# Designing a minibinder against a YrhB domain

The target was a YrhB domain-containing protein from Hyphomicrobiales, possibly one domain of a longer chain.

Target sequence: MKKIGFEEAETLAKSRIKELEKSVGCDLSITLENTKYLSNGWIFFYNSTSFVETGEIRWALGGNGPIFISEDGALFELRSDLPWQEALKQVKAN

The 65-residue starting binder: QIEFGDNWEILLKVIEKIIKELKKKKKIKSAKEIAEIIKKEKGIKVKNEKEFINFIKLVKDKLSQ

Predicted complex (target, then binder):
């Protein structure tokens, strides 16, 4: 079975947050410095582009759970009301 | 020890401050009411309202101990 690398995982996460912009109502960006590198995948955090660029709290999102991409290329949106470690445990790969 | 990551760790201090201020004024507010105060006072957009309210409940419970 072929495993994906980081660049493909980042592309998948970027595509998903582009879709989410419609429902959120603002531009979104991945906060790459916060990415979690796991043995079986990656967790990408994101926020409004304005927050990523300025750090000003008025542009921060609430309820914006991160995106887990497995090494198999599966995408899961994690809960925002749990620590990421606990949110990850609740994800069903299949 | 617990890492919440970027997505709401940013708001934790704001939420804690608001809850502490309400406690000092002996004002009882639900997590939903606190969520509305945060959105109004800080102008924050909320992607998942239910999860945002649940997080506020967790902070309220922690601060009541």
């Amino acid at each position: 079975m072929k495993k994906i690398g980081f660049e493909e995982a980042e592309t998948l996460a970027k595509s998903r947050i582009k879709e989410l912009e419609k429902s959120v109502g603002c531009d979104l960006s991945i906060t790459l410095e916060n990415t979690k590198y796991l043995s079986n995948g990656w967790i990408f955090f994101y926020n409004s582009t304005s927050f990523v660029e300025t750090g000003e709290i008025r542009w921060a999102l609430g309820g914006n759970g991160p995106i887990f991409i497995s090494e198999d290329g599966a995408l899961f949106e994690l809960r925002s009301d749990l620590p990421w470690q606990e949110a990850l445990k609740q994800v069903k790969a299949n | 020890q617990i890492e919440f990551g970027d997505n709401w760790e940013i708001l934790l201090k704001v939420i804690e401050k608001i809850i502490k201020e309400l406690k000092k004024k002996k004002k009882i507010k639900s997590a939903k009411e606190i969520a509305e105060i945060i959105k109004k006072e800080k102008g924050i957009k909320v992607k998942n309202e239910k999860e945002f309210i649940n997080f506020i409940k967790l902070v309220k419970d922690k601060l009541s101990q």

The site on the target comprised a hydrophobic patch around Phe51 and Ile57, a glycine-rich loop from Ala60 to Asn64, and a partly polar loop from Arg79 to Pro83. All structures and binding outcomes described here were predicted computationally, and none was measured. Each variant was made by changing binder residues in the best design so far.

## Variant 1

Changing Phe4 to Tyr and Leu11 to Ile left computed binding about level. Tyr4 kept the loop's contacts with target Leu82 and Pro83 and added Asp81, while position 11 in the first helix still only grazed the target. Neither conservative change was kept.

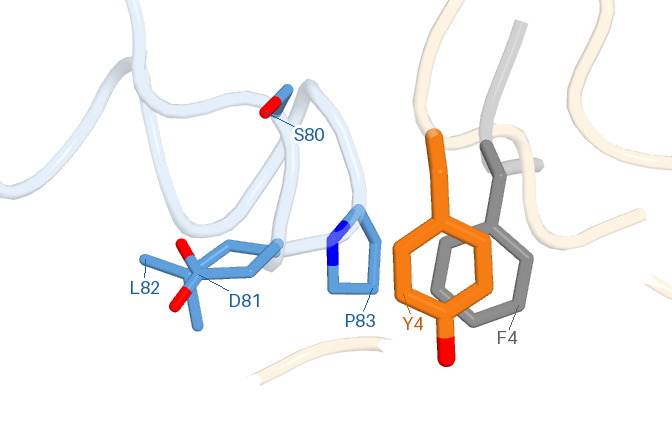
Phe4 to Tyr beside target Asp81, Leu82 and Pro83, with the old side chain gray, the new one orange and target residues blue. In every panel, a dashed line is a polar contact in that particular model; only those that persist from model to model count as bonds in the text.

## Variant 2

With Phe52 to Met and Phe55 to Met, both in the third helix, the variant came out behind in the prediction and was dropped. Met55 gained contact with target Asp81, but Met52 hardly reached target Gly62, where the ring had rested. Binder Asn48 also lost its backbone hydrogen bond to target Gly63.

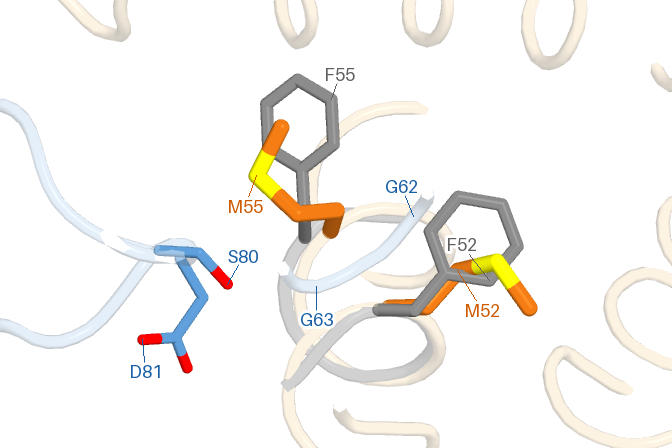
Phe52 to Met and Phe55 to Met near target Gly62 and Asp81.

## Variant 3

Trp8 to Phe and Ile10 to Trp were together predicted to stabilize the complex, and both were carried forward. Loop position 8 traded a hydrogen bond to target Ser80 for packing against it. In the first helix, Ile10 had touched target Phe51 and Ile57, whereas Trp10 also reached Ala60 and Leu61. Binder Lys45 gained a backbone hydrogen bond to target Ala60. The broad indole plausibly covered more hydrophobic surface, although the two changes were not separated here.

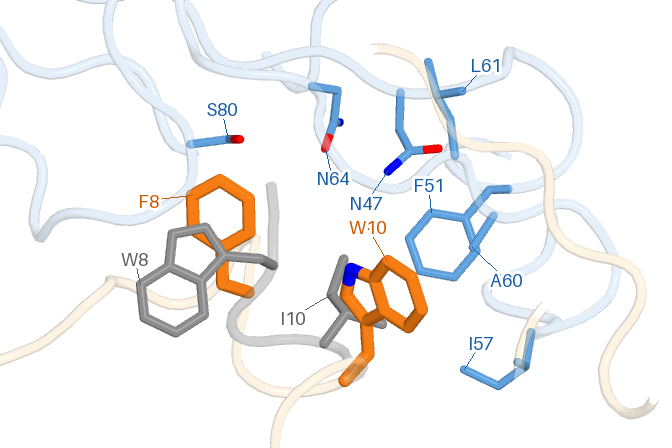
Trp8 to Phe and Ile10 to Trp with target Phe51, Ile57, Ala60, Leu61 and Ser80.

## Variant 4

Phe52 to Ser sent computed binding sharply down and was discarded. The binder could no longer be placed reliably on the target. Glycine leaves its backbone open to a flat ring, and a small polar serine probably could not replace that cover over target Gly62.

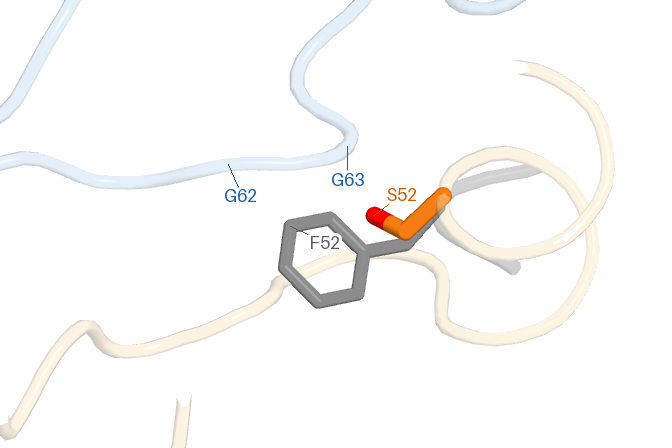
Phe52 to Ser near target Gly62 and Gly63.

## Variant 5

The pairing of Val14 to Ile and Glu51 to Arg was far inferior by the score, gave no dependable binding geometry and was dropped. Val14 in the first helix had touched target Ile57. Glu51 in the third had hydrogen-bonded to target Ser80 and lain against Arg79. Arginine may have broken those bonds and repelled Arg79, but Ile14 could also have contributed.

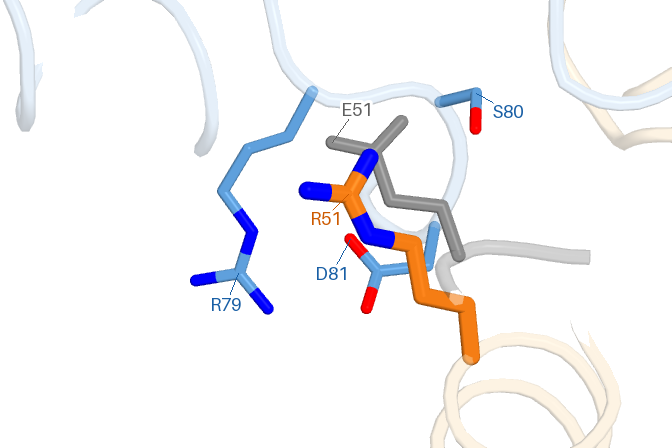
Glu51 to Arg beside target Arg79, Ser80 and Asp81.

## Variant 6

Ile44 to Val came out ahead in the prediction, giving a new best design so far. The shorter loop residue stayed against target Ala60 but withdrew from Ile57, as did binder Lys42. Since contacts were only lost, they did not explain the gain.

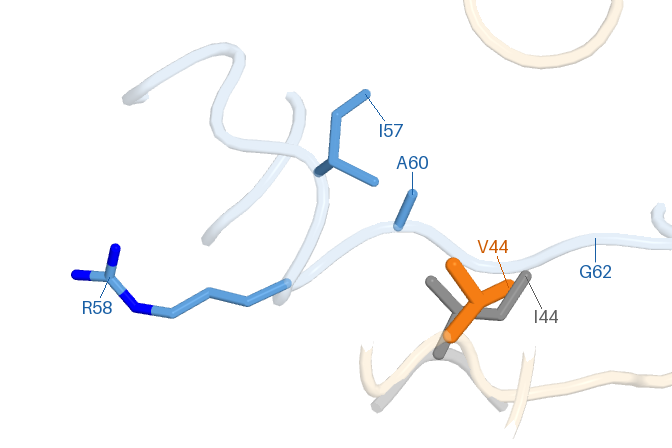
Ile44 to Val near target Ile57 and Ala60.

## Variant 7

Computed binding hardly moved with Lys42 to Tyr, which was not kept. The ring settled against target Ile57, which this second-helix position had only skimmed, while binder Phe8 lost contact with target Ser80.

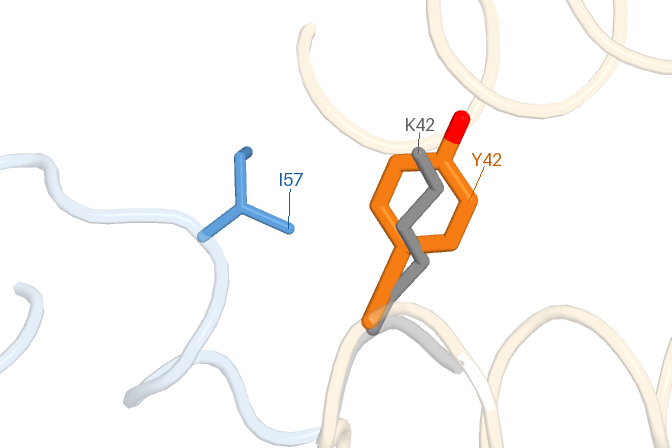
Lys42 to Tyr beside target Ile57.

## Variant 8

Glu51 to Arg with Phe55 to Pro was predicted to destabilize the complex greatly and was rejected. No reliable arrangement emerged. Glu51 had hydrogen-bonded to target Ser80, and Phe55 had leaned on target Asp81. This second setback with Arg51 cast suspicion on it, but proline, which lacks a backbone amide hydrogen, could itself have disrupted the third helix.

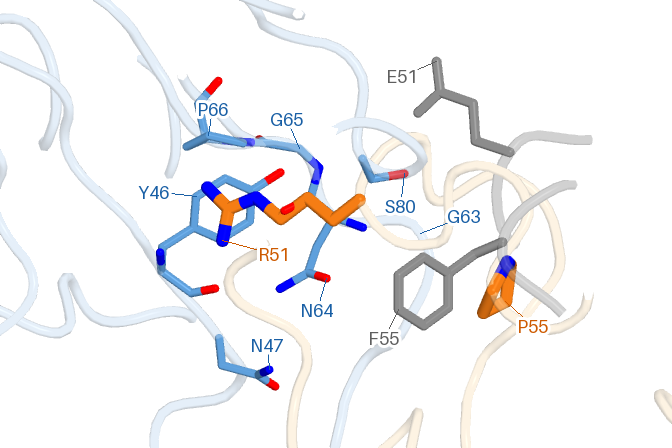
Glu51 to Arg and Phe55 to Pro, laid onto the earlier design's pose, with target Tyr46, Gly63, Asn64 and Ser80.

## Variant 9

Val44 to Thr and Lys45 to Ala fell far behind in the prediction and were set aside. Thr44 made only glancing contact with target Ala60, where valine had packed. Position 45 kept its backbone hydrogen bond to target Gly62 but lost the one to Ala60. Either change may have loosened the pairing of the two loops.

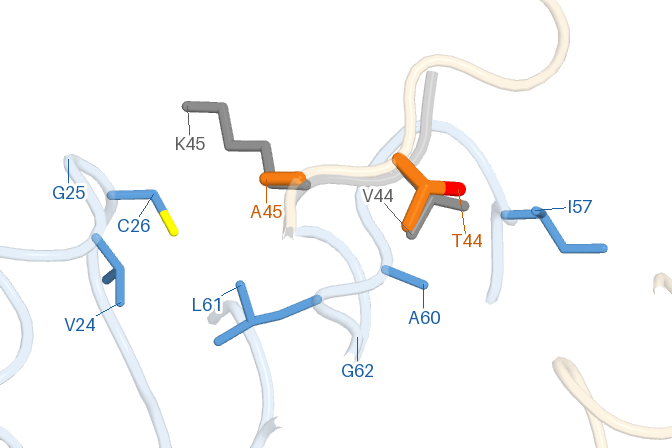
Val44 to Thr and Lys45 to Ala along target Ala60, Leu61 and Gly62.

## Variant 10

With Gln1 to Ser and Leu58 to Lys, computed binding went up, and both changes entered the best design so far. Position 1 made no lasting target contact in either form. In the third helix, Leu58 had just brushed target Asp81, whereas Lys58 hydrogen-bonded to its backbone. That bond was a plausible source of the gain, despite the like charge of target Arg79 nearby, but it was not tested alone.

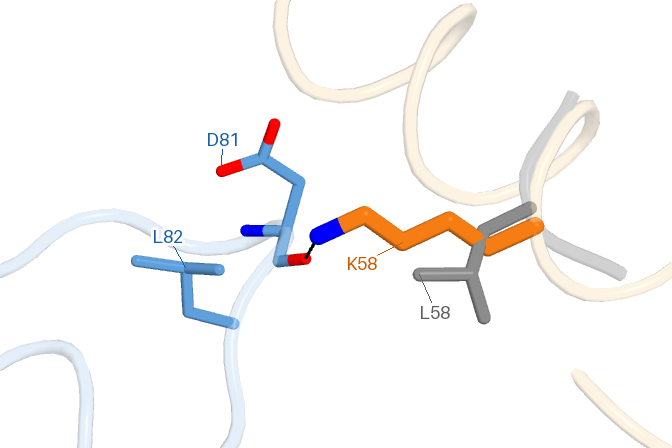
Leu58 to Lys beside target Asp81 and Leu82.

## Variant 11

Asp6 to Pro combined with Trp10 to Leu was much inferior by the score and was dropped. Loop residue Pro6 gained contact with target Asn34. Leu10 held target Phe51 and Ile57 but lost the indole's reach to Ala60, Leu61 and Gly62. Binder Val44 and Lys45 also let go of target Ala60, suggesting that these contacts depended on one another.

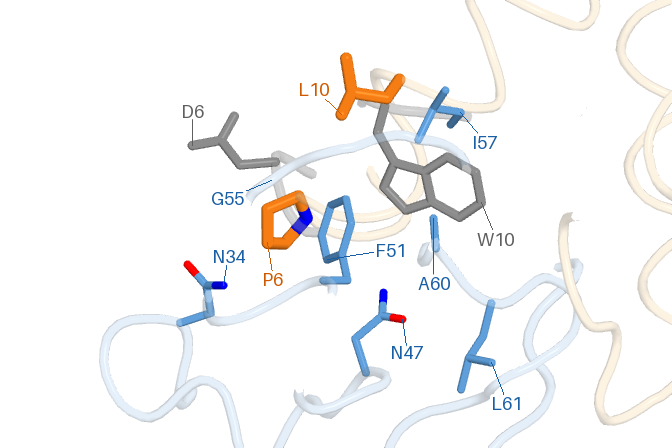
Asp6 to Pro and Trp10 to Leu with target Asn34, Phe51, Ile57 and Ala60.

## Variant 12

Ile2 to Tyr and Glu3 to Lys finished roughly even in the prediction and were not kept. Tyr2 gained contact with target Pro83, while position 3 lost its hydrogen bond to target Gln85. These terminal loop contacts either mattered little or offset each other.

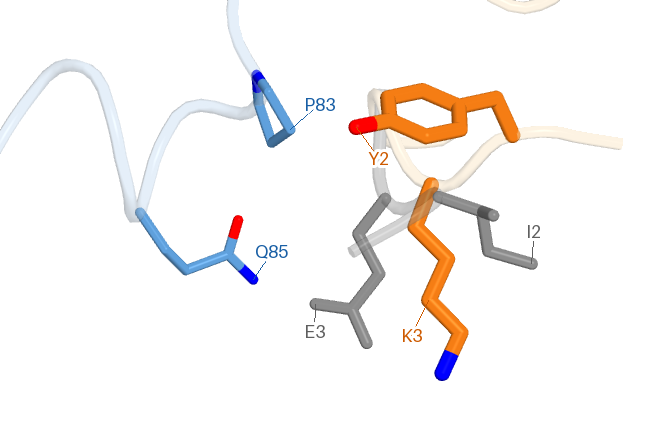
Ile2 to Tyr and Glu3 to Lys near target Pro83 and Gln85.

## Variant 13

Leu11 to Met was predicted to destabilize the complex severely and was discarded. Neither residue touched the target consistently, so the contacts offered no explanation. An effect on the binder's own packing was possible.

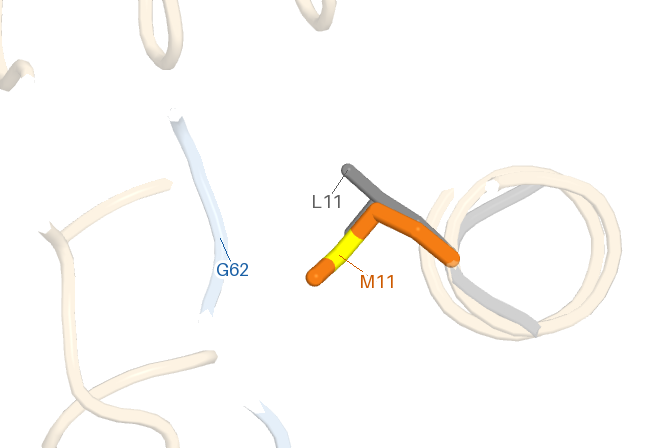
Leu11 to Met with target Gly62.

## Variant 14

Computed binding went down steeply with Glu3 to Lys and Trp10 to Leu, and neither was retained. Position 3 lost its bond to target Gln85, and Leu10 again reached only target Phe51 and Ile57. The binder shifted, and its Phe4 left target Leu82 and Pro83. Because Lys3 had been tolerated in variant 12, leucine was the likelier cause.

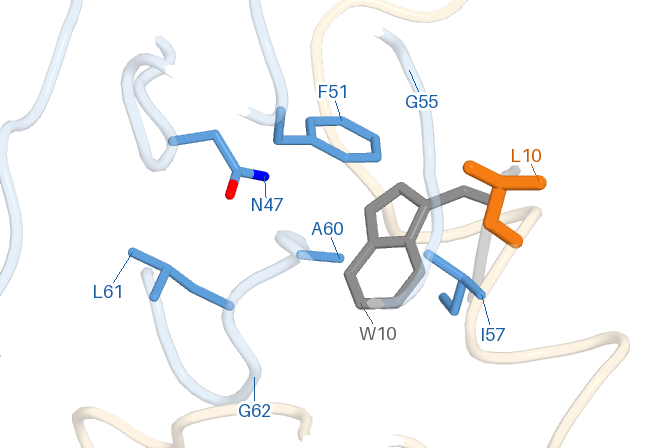
Trp10 to Leu among target Phe51, Ile57, Ala60, Leu61 and Gly62.

## Variant 15

On its own, Trp10 to Ile came out far behind in the prediction and was rejected. Like leucine, isoleucine kept target Phe51 and Ile57 but missed the glycine-rich loop, and binder Val44 and Lys45 again lost target Ala60. This single change supported the inference that tryptophan served as a bridge between patch and loop.

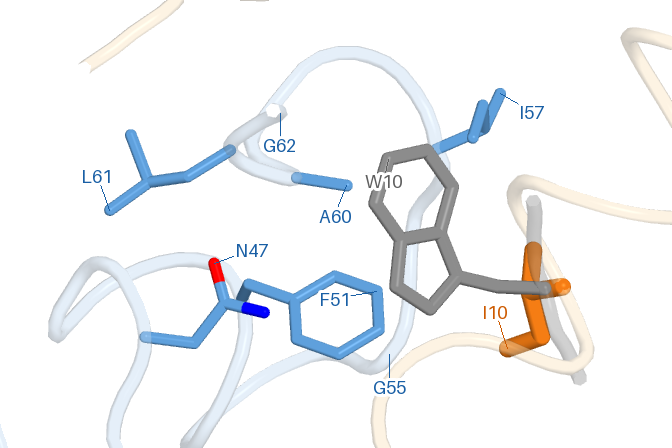
Trp10 to Ile among target Phe51, Ile57, Ala60, Leu61 and Gly62.

## Variant 16

Lys42 to Leu was essentially tied by the score, so lysine stayed. Like tyrosine earlier, leucine turned a faint contact with target Ile57 into a closer one without predicted benefit.

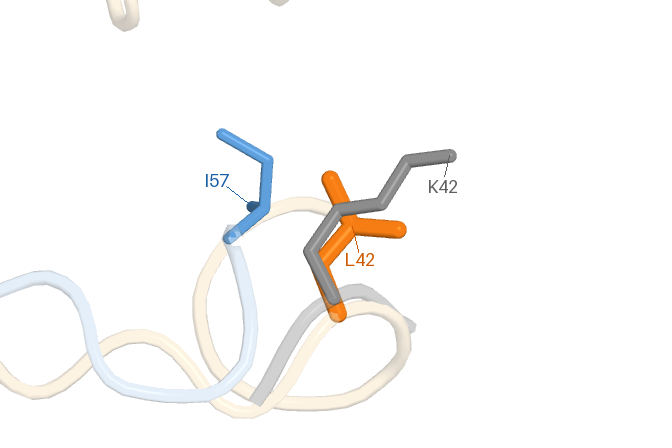
Lys42 to Leu beside target Ile57.

## Variant 17

Together, Lys45 to Phe and Asn54 to Asp were predicted to destabilize the complex strongly and were dropped. Phe45 kept the backbone pairing and touched target Val24 and Leu61, but lost lysine's hydrogen bond to target Gly25. In the third helix, Asp54 replaced a hydrogen bond to target Asp81 with a close like charge. Either loss may have outweighed a new salt bridge from binder Lys58 to that aspartate.

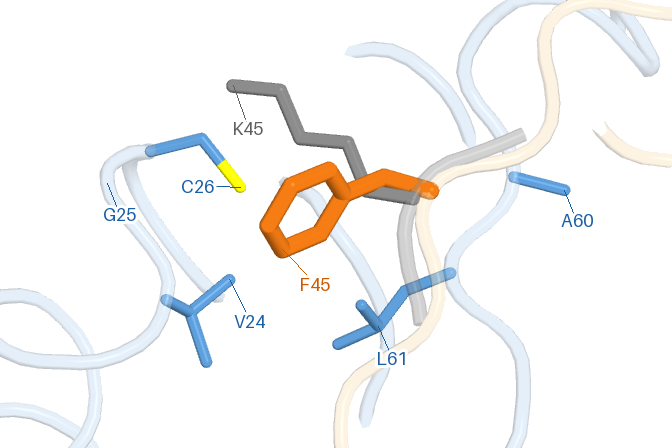
Lys45 to Phe near target Val24, Gly25 and Leu61.

## Variant 18

Lys47 to Leu with Phe52 to His was inferior by the score and was not kept. Loop residue Leu47 preserved the backbone bond to target Gly62 but gave up the salt bridge to target Glu77 and contact with Val24. The smaller, more polar His52 only grazed target Gly62. Both changes could have contributed.

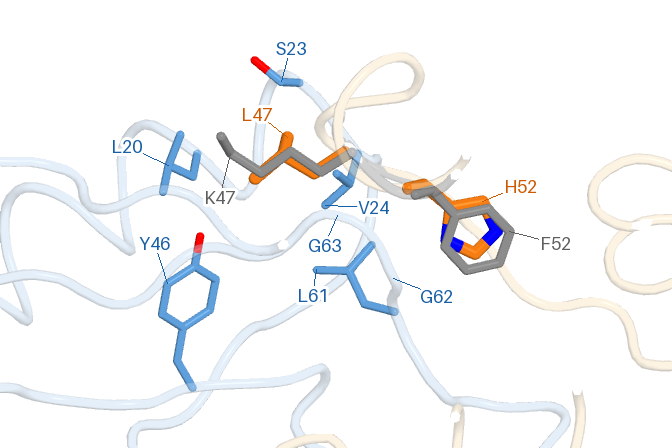
Lys47 to Leu and Phe52 to His with target Leu20, Val24, Leu61 and Gly62.

## Variant 19

Ile2 to Tyr alone left computed binding about the same and was not adopted. Neither side chain held a lasting contact with the target.

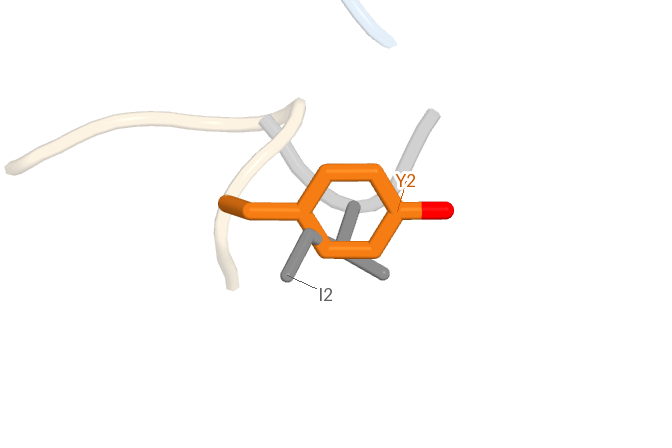
Ile2 to Tyr, with no target residue close enough to be drawn.

## The resulting design

The best design overall was variant 10, far ahead of the start in the prediction and with a confidently modelled interface. It carried Gln1 to Ser, Trp8 to Phe, Ile10 to Trp, Ile44 to Val and Leu58 to Lys.

Final sequence: SIEFGDNFEWLLKVIEKIIKELKKKKKIKSAKEIAEIIKKEKGVKVKNEKEFINFIKKVKDKLSQ

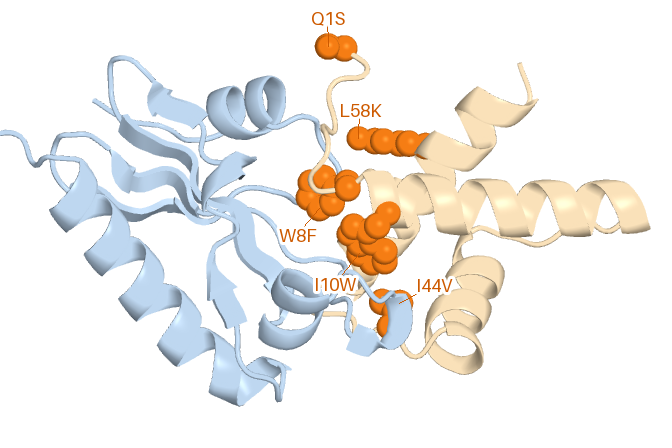
The final complex, with the target pale blue, the binder pale orange and side chains that differ from the start as orange spheres.

## What this target wants from a binder

The predictions favored tryptophan at binder position 10, spanning the target's hydrophobic patch and glycine-rich loop, and phenylalanine at 52, covering target Gly62. In the binder loop, they preferred valine to isoleucine at 44 and retained backbone hydrogen bonds from Lys45, Lys47 and Asn48 to target Ala60, Gly62 and Gly63.

On the weaker evidence of paired changes, they also favored specific polar partners: binder Lys45 for target Gly25, Lys47 for target Glu77, Glu51 for target Ser80, and Asn54 and Lys58 for target Asp81.

The clearest changes to avoid were smaller aliphatic residues at binder position 10, serine at 52 and methionine at 11. Arginine at 51, aspartate at 54, proline at 55 and threonine at 44 were suspect but never tested alone. Added packing from positions 2 and 42 brought no predicted gain.